Scientist: The target is a bacterial WYL domain-containing protein, possibly just one domain of it, and the design is a 66-residue minibinder.

Target: MQRQALPPDFEETRDTTAQDLESVPDINLDAVHMLERCMAEYHIAEVDYAEPDDRPATIRIRPAFIRTSKARNLVAWGFPVGADHWIDLRLDRIRDVRDTGEVFQPRW

Starting binder: SRYDEYLRNFMRGEYPGAPESKIDEAMRAFAEILRRADEAAASGEDVDDDAVNRELFDALDRILRA

Modelled complex:
């Protein structure tokens, strides 16, 4: 019943990625912030990722956006370097992110 | 939100020439798919994240394809 007084079109309260990230204790926040920087700068990101069987992988990706959800694992979407299809990376499996500094021209 | 703007920028780049009215339609479809997935997960259903992501991609392609 008691809600925020803001009207339903207040988009700023729906920017929940930072709030969701703080509520998920297994996420490396420094890595996610670096990924957000790569998205904003159109830089290729180099991501150290834990595959489902804990096998380590390093993925070079052109990051596009982060999908947030209160009931589900948070994911980042992007195009791996050399690919023309999407992948998603679970944020709780991202171990490290490095900004390569390589600028990509987004198809988007 | 800034994440909504990232998604809109992605749509504009992947589907150049798409009118903003179609971008808005795609944003609503994206939100509906995620809302349904969140509701299913919250009710205890076993939601397949890969299937949700494919549905999101297919919806964008269906709405924005020139």
């Amino acid at each position: 019943m008691q809600r925020q007084a803001l009207p339903p079109d207040f988009e700023e309260t729906r920017d929940t990625t930072a709030q969701d990230l703080e509520s998920v204790p297994d996420i490396n926040l420094d890595a996610v912030h670096m990924l957000e920087r790569c998205m904003a700068e159109y830089h290729i990101a180099e991501v150290d990722y834990a595959e489902p069987d804990d096998r380590p992988a390093t993925i070079r990706i052109r990051p596009a956006f982060i999908r947030t959800s209160k009931a589900r694992n948070l994911v980042a979407w992007g195009f791996p370097v050399g690919a023309d299809h999407w992948i998603d990376l679970r944020l709780d499996r991202i171990r490290d992110v490095r900004d390569t500094g390589e600028v990509f021209q987004p198809r988007w | 939100s800034r994440y909504d703007e990232y998604l809109r920028n992605f749509m504009r780049g992947e589907y150049p020439g798409a009118p903003e009215s179609k971008i808005d339609e795609a944003m609503r479809a994206f939100a509906e798919i995620l809302r349904r997935a969140d509701e299913a997960a919250a009710s205890g259903e076993d939601v397949d994240d890969d299937a949700v992501n494919r549905e999101l991609f297919d919806a964008l392609d269906r709405i924005l394809r020139a």

Where is the site?

Colleague: It spans target strands bearing R62, F65, R67, W77, F79 and D88, helical residues including E36 and M39, and loops bearing Y42 and W86. The starting binder has no reliable placement. All structures and binding effects here are computed estimates, untested by experiment.

Scientist: What do S1Q, Y3R and E14L do?

Colleague: The variant is expected to be a weaker binder. They alter the starting loop and helix 1, but neither version docks convincingly, so contacts cannot explain it.

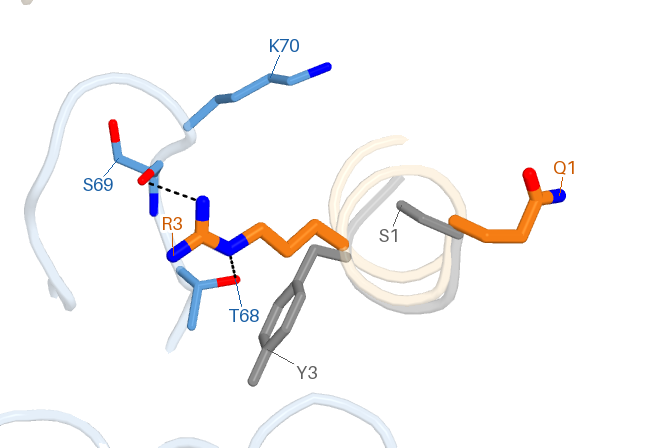
S1Q and Y3R near target T68, S69 and K70, with old side chains gray, new ones orange and target residues blue. Throughout, dashed lines are the polar contacts of just the one model drawn; the text counts only contacts that most of the models share.

Scientist: And L34H in helix 2, with D49S in helix 3?

Colleague: Weaker binding is predicted. One adds polarity and the other removes charge, but without a dependable pose the cause is unclear.

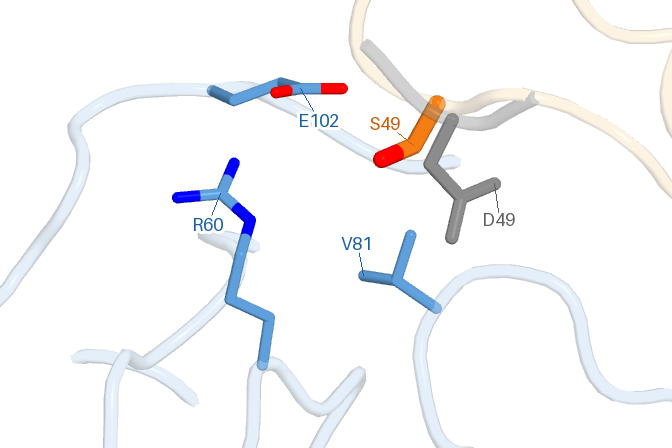
D49S near target R60, V81 and E102.

Scientist: What about A31S with L60F?

Colleague: This is expected to be a stronger binder and becomes the current lead. A credible pose appears, with F60 in helix 3 against target W86, while S31 in helix 2 makes no lasting contact. Aromatic packing plausibly helps, though the substitutions came together.

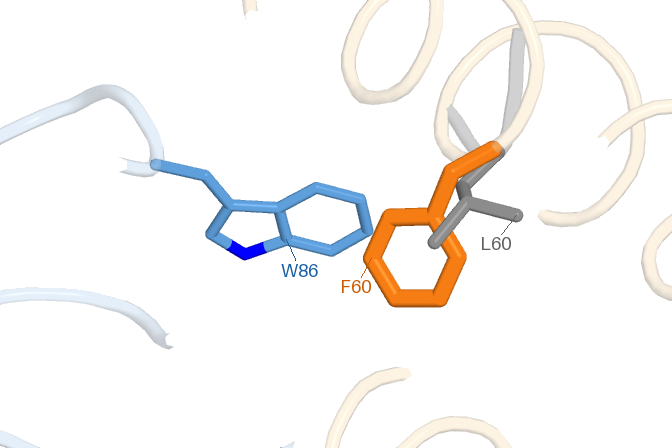
L60F beside target W86.

Scientist: Suppose helix 1 takes Y3F and Y6F.

Colleague: Expect a weaker binder, with an uncertain pose. In the current lead, Y3 hydrogen-bonds to target E36 and touches T17 and I66, while Y6 rests on target M39 and A40. Phenylalanine keeps the rings but cannot make that hydrogen bond, which may matter.

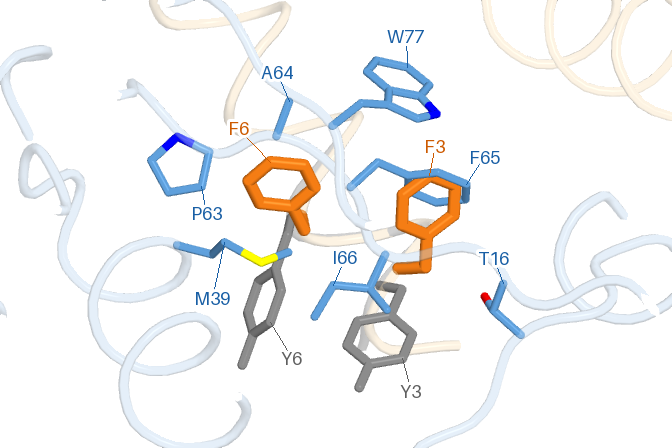
Y3F and Y6F near target M39, F65 and I66.

Scientist: How do F10N and E14T fare?

Colleague: Predicted binding is much weaker, and no clear pose survives. In helix 1, F10 nestles among target R62, P63, A64, F79, W86 and F104, and E14 forms a salt bridge with R62. Small polar replacements probably supply neither the nonpolar bulk nor the charge.

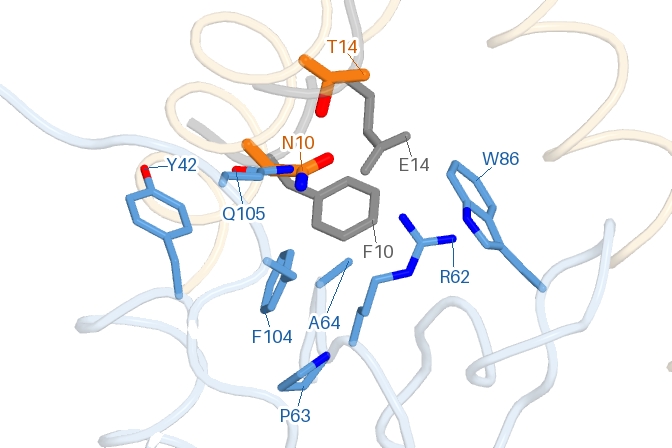
F10N and E14T near target R62, W86 and F104.

Scientist: And F10M with F30M?

Colleague: That should be a much weaker binder, without a settled placement. Both rings touched target W86, F30 from helix 2. Methionine is nonpolar too, but its flexible chain may fill the space around F10 less well than a flat ring.

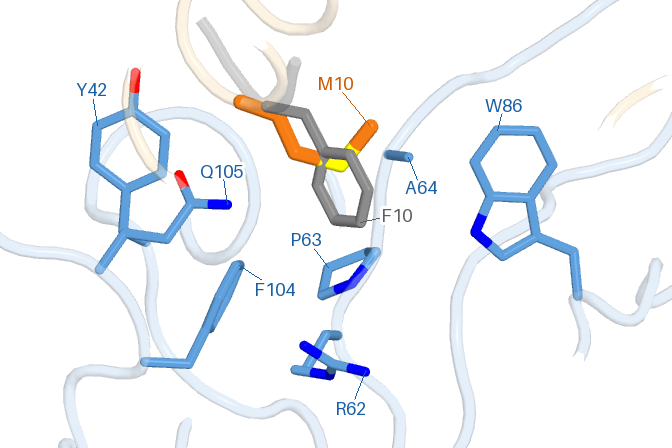
F10M near target P63, W86 and F104.

Scientist: What happens with Y3R and F60L?

Colleague: A far weaker binder is expected, and the pose becomes unreliable. The binder gives up the tyrosine that bonded to target E36 and the phenylalanine against W86. Arginine could in principle pair with E36, but it does not rescue this combination.

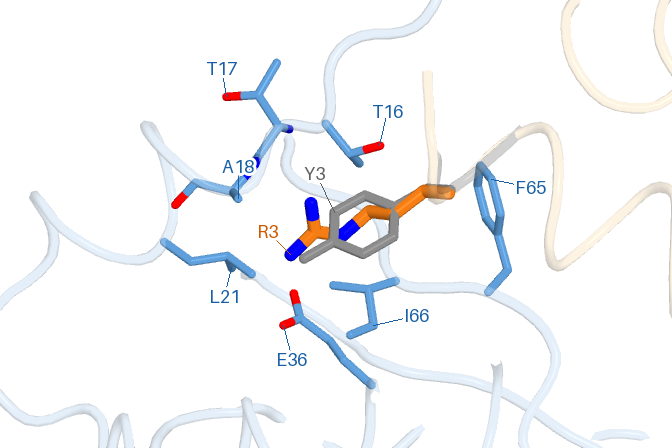
Y3R near target L21, E36 and I66.

Scientist: How about N9F with A37G?

Colleague: Modeled binding is much weaker, with no trustworthy pose. N9 in helix 1 hydrogen-bonds to target Y42, which phenylalanine cannot do. A37 has no regular target contact, but glycine could loosen helix 2.

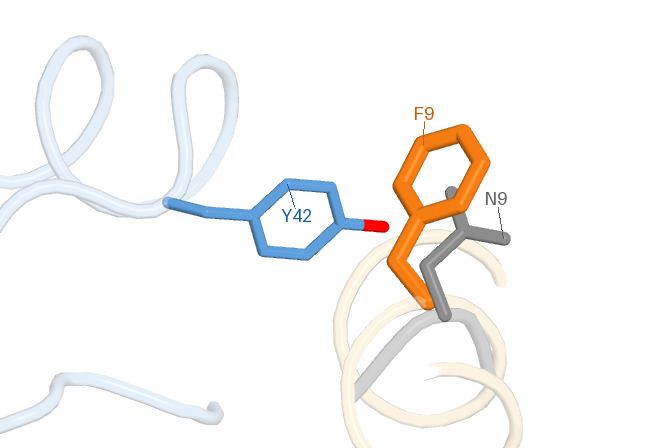
N9F beside target Y42.

Scientist: Take G13A, R28V and F57V together.

Colleague: They are expected to make a weaker binder, whose placement is unresolved. G13 in helix 1 only grazes target Q105, and R28 in helix 2 has no steady partner. F57 in helix 3 lies against target F79 and W86, which the shorter valine may not reach.

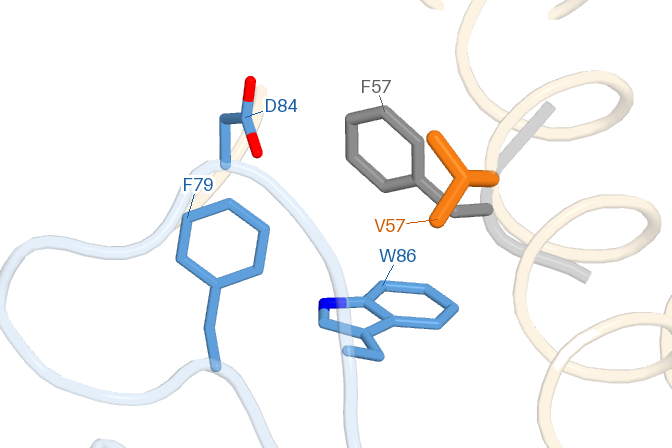
F57V near target F79, D84 and W86.

Scientist: What do L7R and M27F bring?

Colleague: Much weaker predicted binding, and no convincing pose. L7 in helix 1 leans on target F65, a nonpolar contact that probably suits a charge poorly. M27 in helix 2 has no consistent target contact, so its share is unexplained.

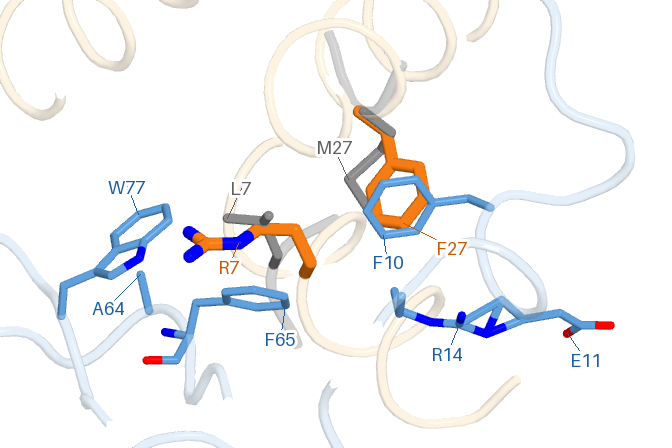
L7R and M27F near the target's A64, F65 and W77.

Scientist: And Y3H, Y6F and D49S?

Colleague: The prediction is a weaker binder with a doubtful pose. Histidine is shorter than Y3 and may miss target E36, while F6 drops the hydroxyl near target M39 and A40. D49 only brushed target R72.

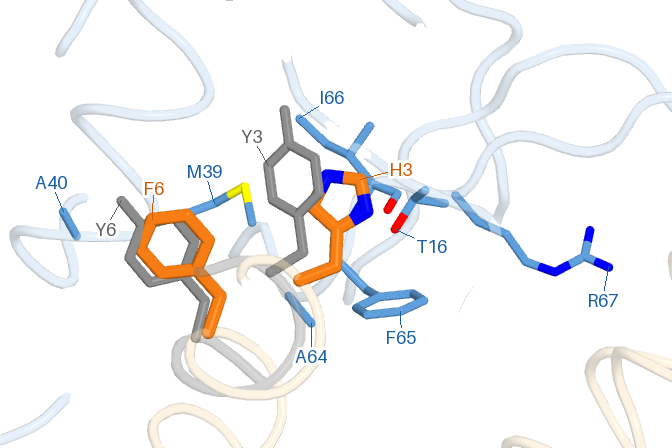
Y3H and Y6F near target M39, A40 and I66.

Scientist: What follows from F10H, E14R and S31A?

Colleague: This is expected to be a weaker binder, again not reliably docked. Histidine brings polarity into the largely nonpolar space around F10, and R14 would face target R62 with a like charge. S31 had no stable contact to lose.

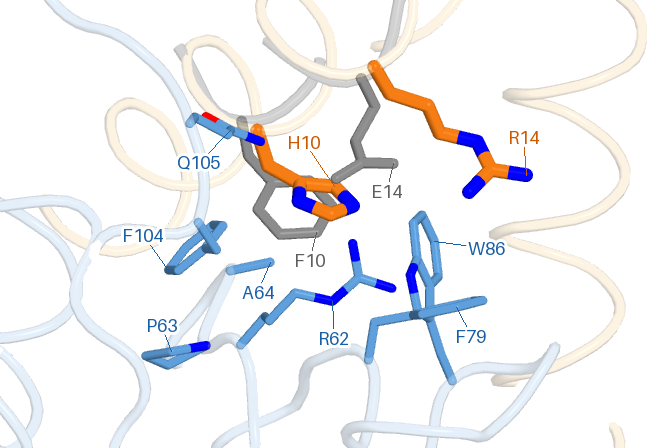
F10H and E14R near target R62, F79 and W86.

Scientist: What about F30M with F57K?

Colleague: The pair is expected to give a much stronger binder, and it becomes the current lead. Position 30 trades target W86 for F65. K57 leaves target F79, lies along W77 and W86, and forms a salt bridge with D88. Lysine seems apt here, offering a nonpolar stem and a charged tip.

Elsewhere, binder Y15 gains contact with target F79 and a hydrogen bond to W86, binder F60 reaches W77, and binder D50 no longer sits near the like-charged D88. Since F30M is tolerated here, F10M looks the likelier cause of the earlier loss.

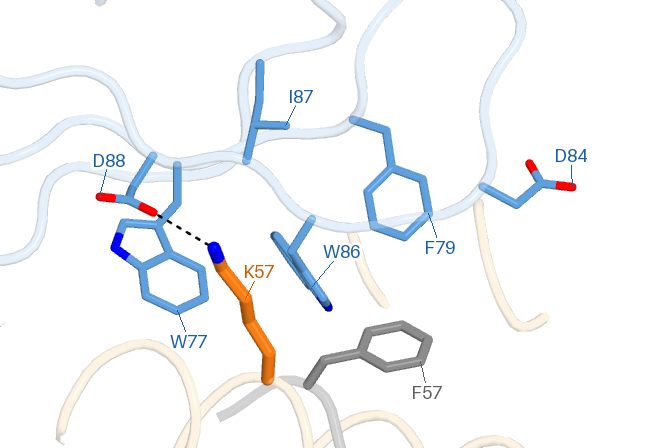
F57K near target W77, W86 and D88.

Scientist: How does Y15W with K57M compare?

Colleague: Far weaker binding is predicted, and the pose shifts. In the loop after helix 1, W15 keeps neither of the tyrosine's contacts with target F79 and W86. M57 touches both those rings but cannot pair with D88. Binder N53 and R65 also lose hydrogen bonds to target R67 and the D84 backbone.

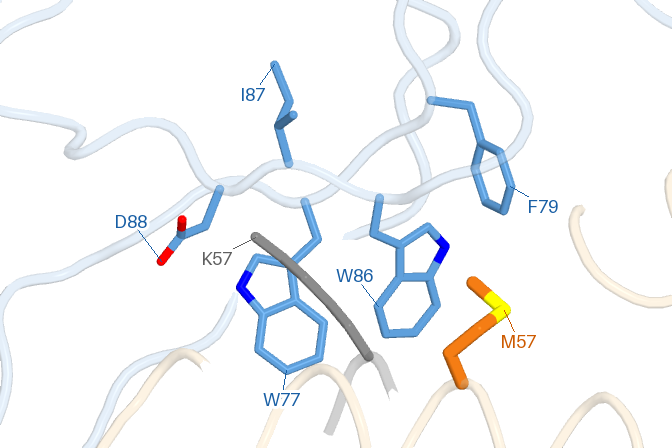
K57M near target F79, W86 and D88.

Scientist: And N9Q with D49N?

Colleague: Expect a much weaker binder, with no firm placement. In the current lead, N9 hydrogen-bonds to target Y42 and touches W108, while D49 hydrogen-bonds to target N73. Both replacements can still hydrogen-bond, so exact length or charge may matter.

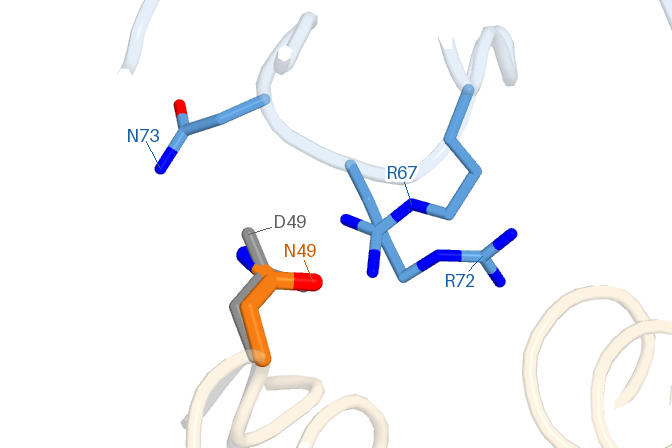
D49N near target R67, R72 and N73.

Scientist: What of M11L, A18V and L56D?

Colleague: This step is expected to yield a stronger binder, and all three carry forward into the current lead. L11 in helix 1 reaches target W86, where methionine had no steady contact, and V18 in the loop stays unengaged. D56 in helix 3 keeps the leucine's contact with target W77 and adds a salt bridge to R67.

Binder M30 also gains contact with R67, and binder D38 bonds to the target A71 backbone, although Y15 loses its hydrogen bond to W86. No single substitution can take the credit.

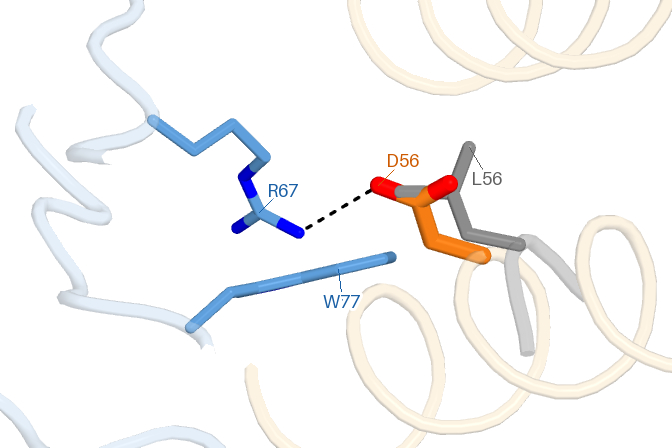
L56D beside target R67 and W77.

Scientist: How do D56Y and D61E do?

Colleague: They should make a far weaker binder, and the pose turns uncertain. Tyrosine adds bulk beside target W77 and removes the charge paired with R67. That seems more consequential than lengthening D61 in helix 3, which only skimmed target W86.

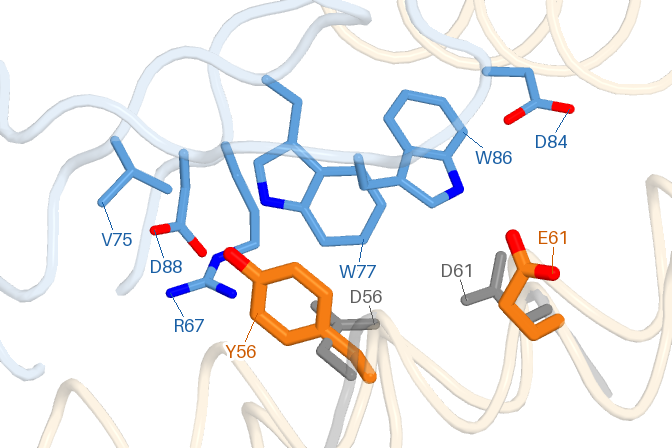
D56Y and D61E near target R67, W77 and W86.

Scientist: And E14L with D56L?

Colleague: A much weaker binder is predicted, in a shifted pose. L14 still touches target F79, and L56 touches W77 and W86, but the salt bridges to R62 and R67 are gone. Binder D49 also ends up near the like-charged target D88. Nonpolar contact apparently cannot replace those charge pairs.

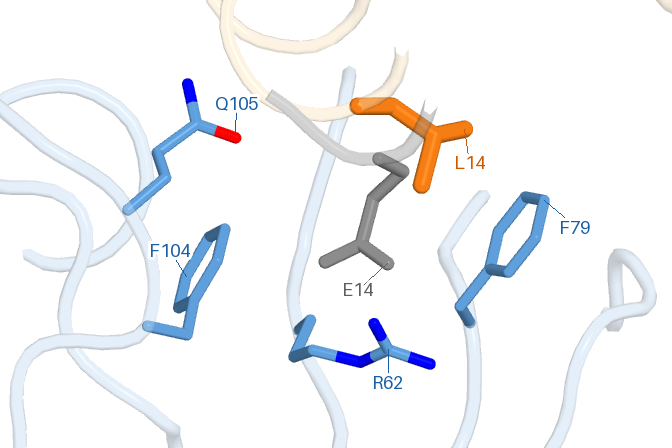
E14L near target R62, F79 and F104.

Scientist: Which design comes out best overall?

Colleague: The one carrying M11L, A18V, F30M, A31S, L56D, F57K and L60F. It has a confidently modeled interface and is expected to be a much stronger binder than the start.

Final binder: SRYDEYLRNFLRGEYPGVPESKIDEAMRAMSEILRRADEAAASGEDVDDDAVNREDKDAFDRILRA

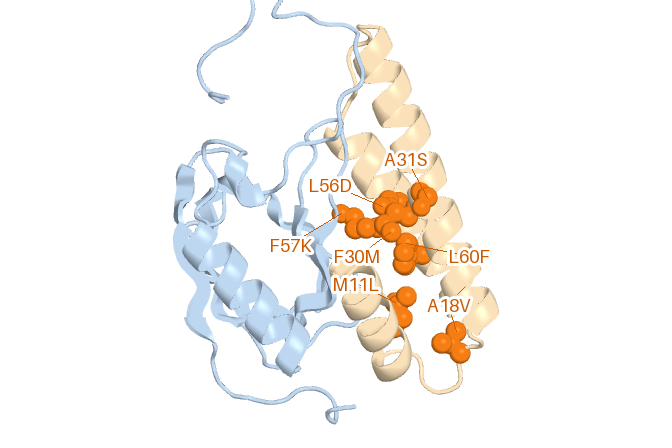
The final complex, with the target pale blue, the binder pale orange and side chains that differ from the start as orange spheres.

Scientist: So what does this target want from a binder?

Colleague: The predictions favor nonpolar packing bordered by matched charges. Binder F10 supplies a ring among target P63, F79, W86 and F104, and F60 another against W77 and W86. Nonpolar L7 and M30 cover target F65, L11 meets W86, and Y15 meets F79.

Around these, they favor acidic binder residues at 14 and 56 for target R62 and R67, and lysine at 57 for target D88. Hydrogen bonds from binder Y3 to target E36 and from N9 to Y42 also appear worth keeping.

They disfavor replacing F10, putting a charge at 7, or trading those salt bridges for nonpolar side chains. Because every step combined substitutions, each single-position preference remains an inference.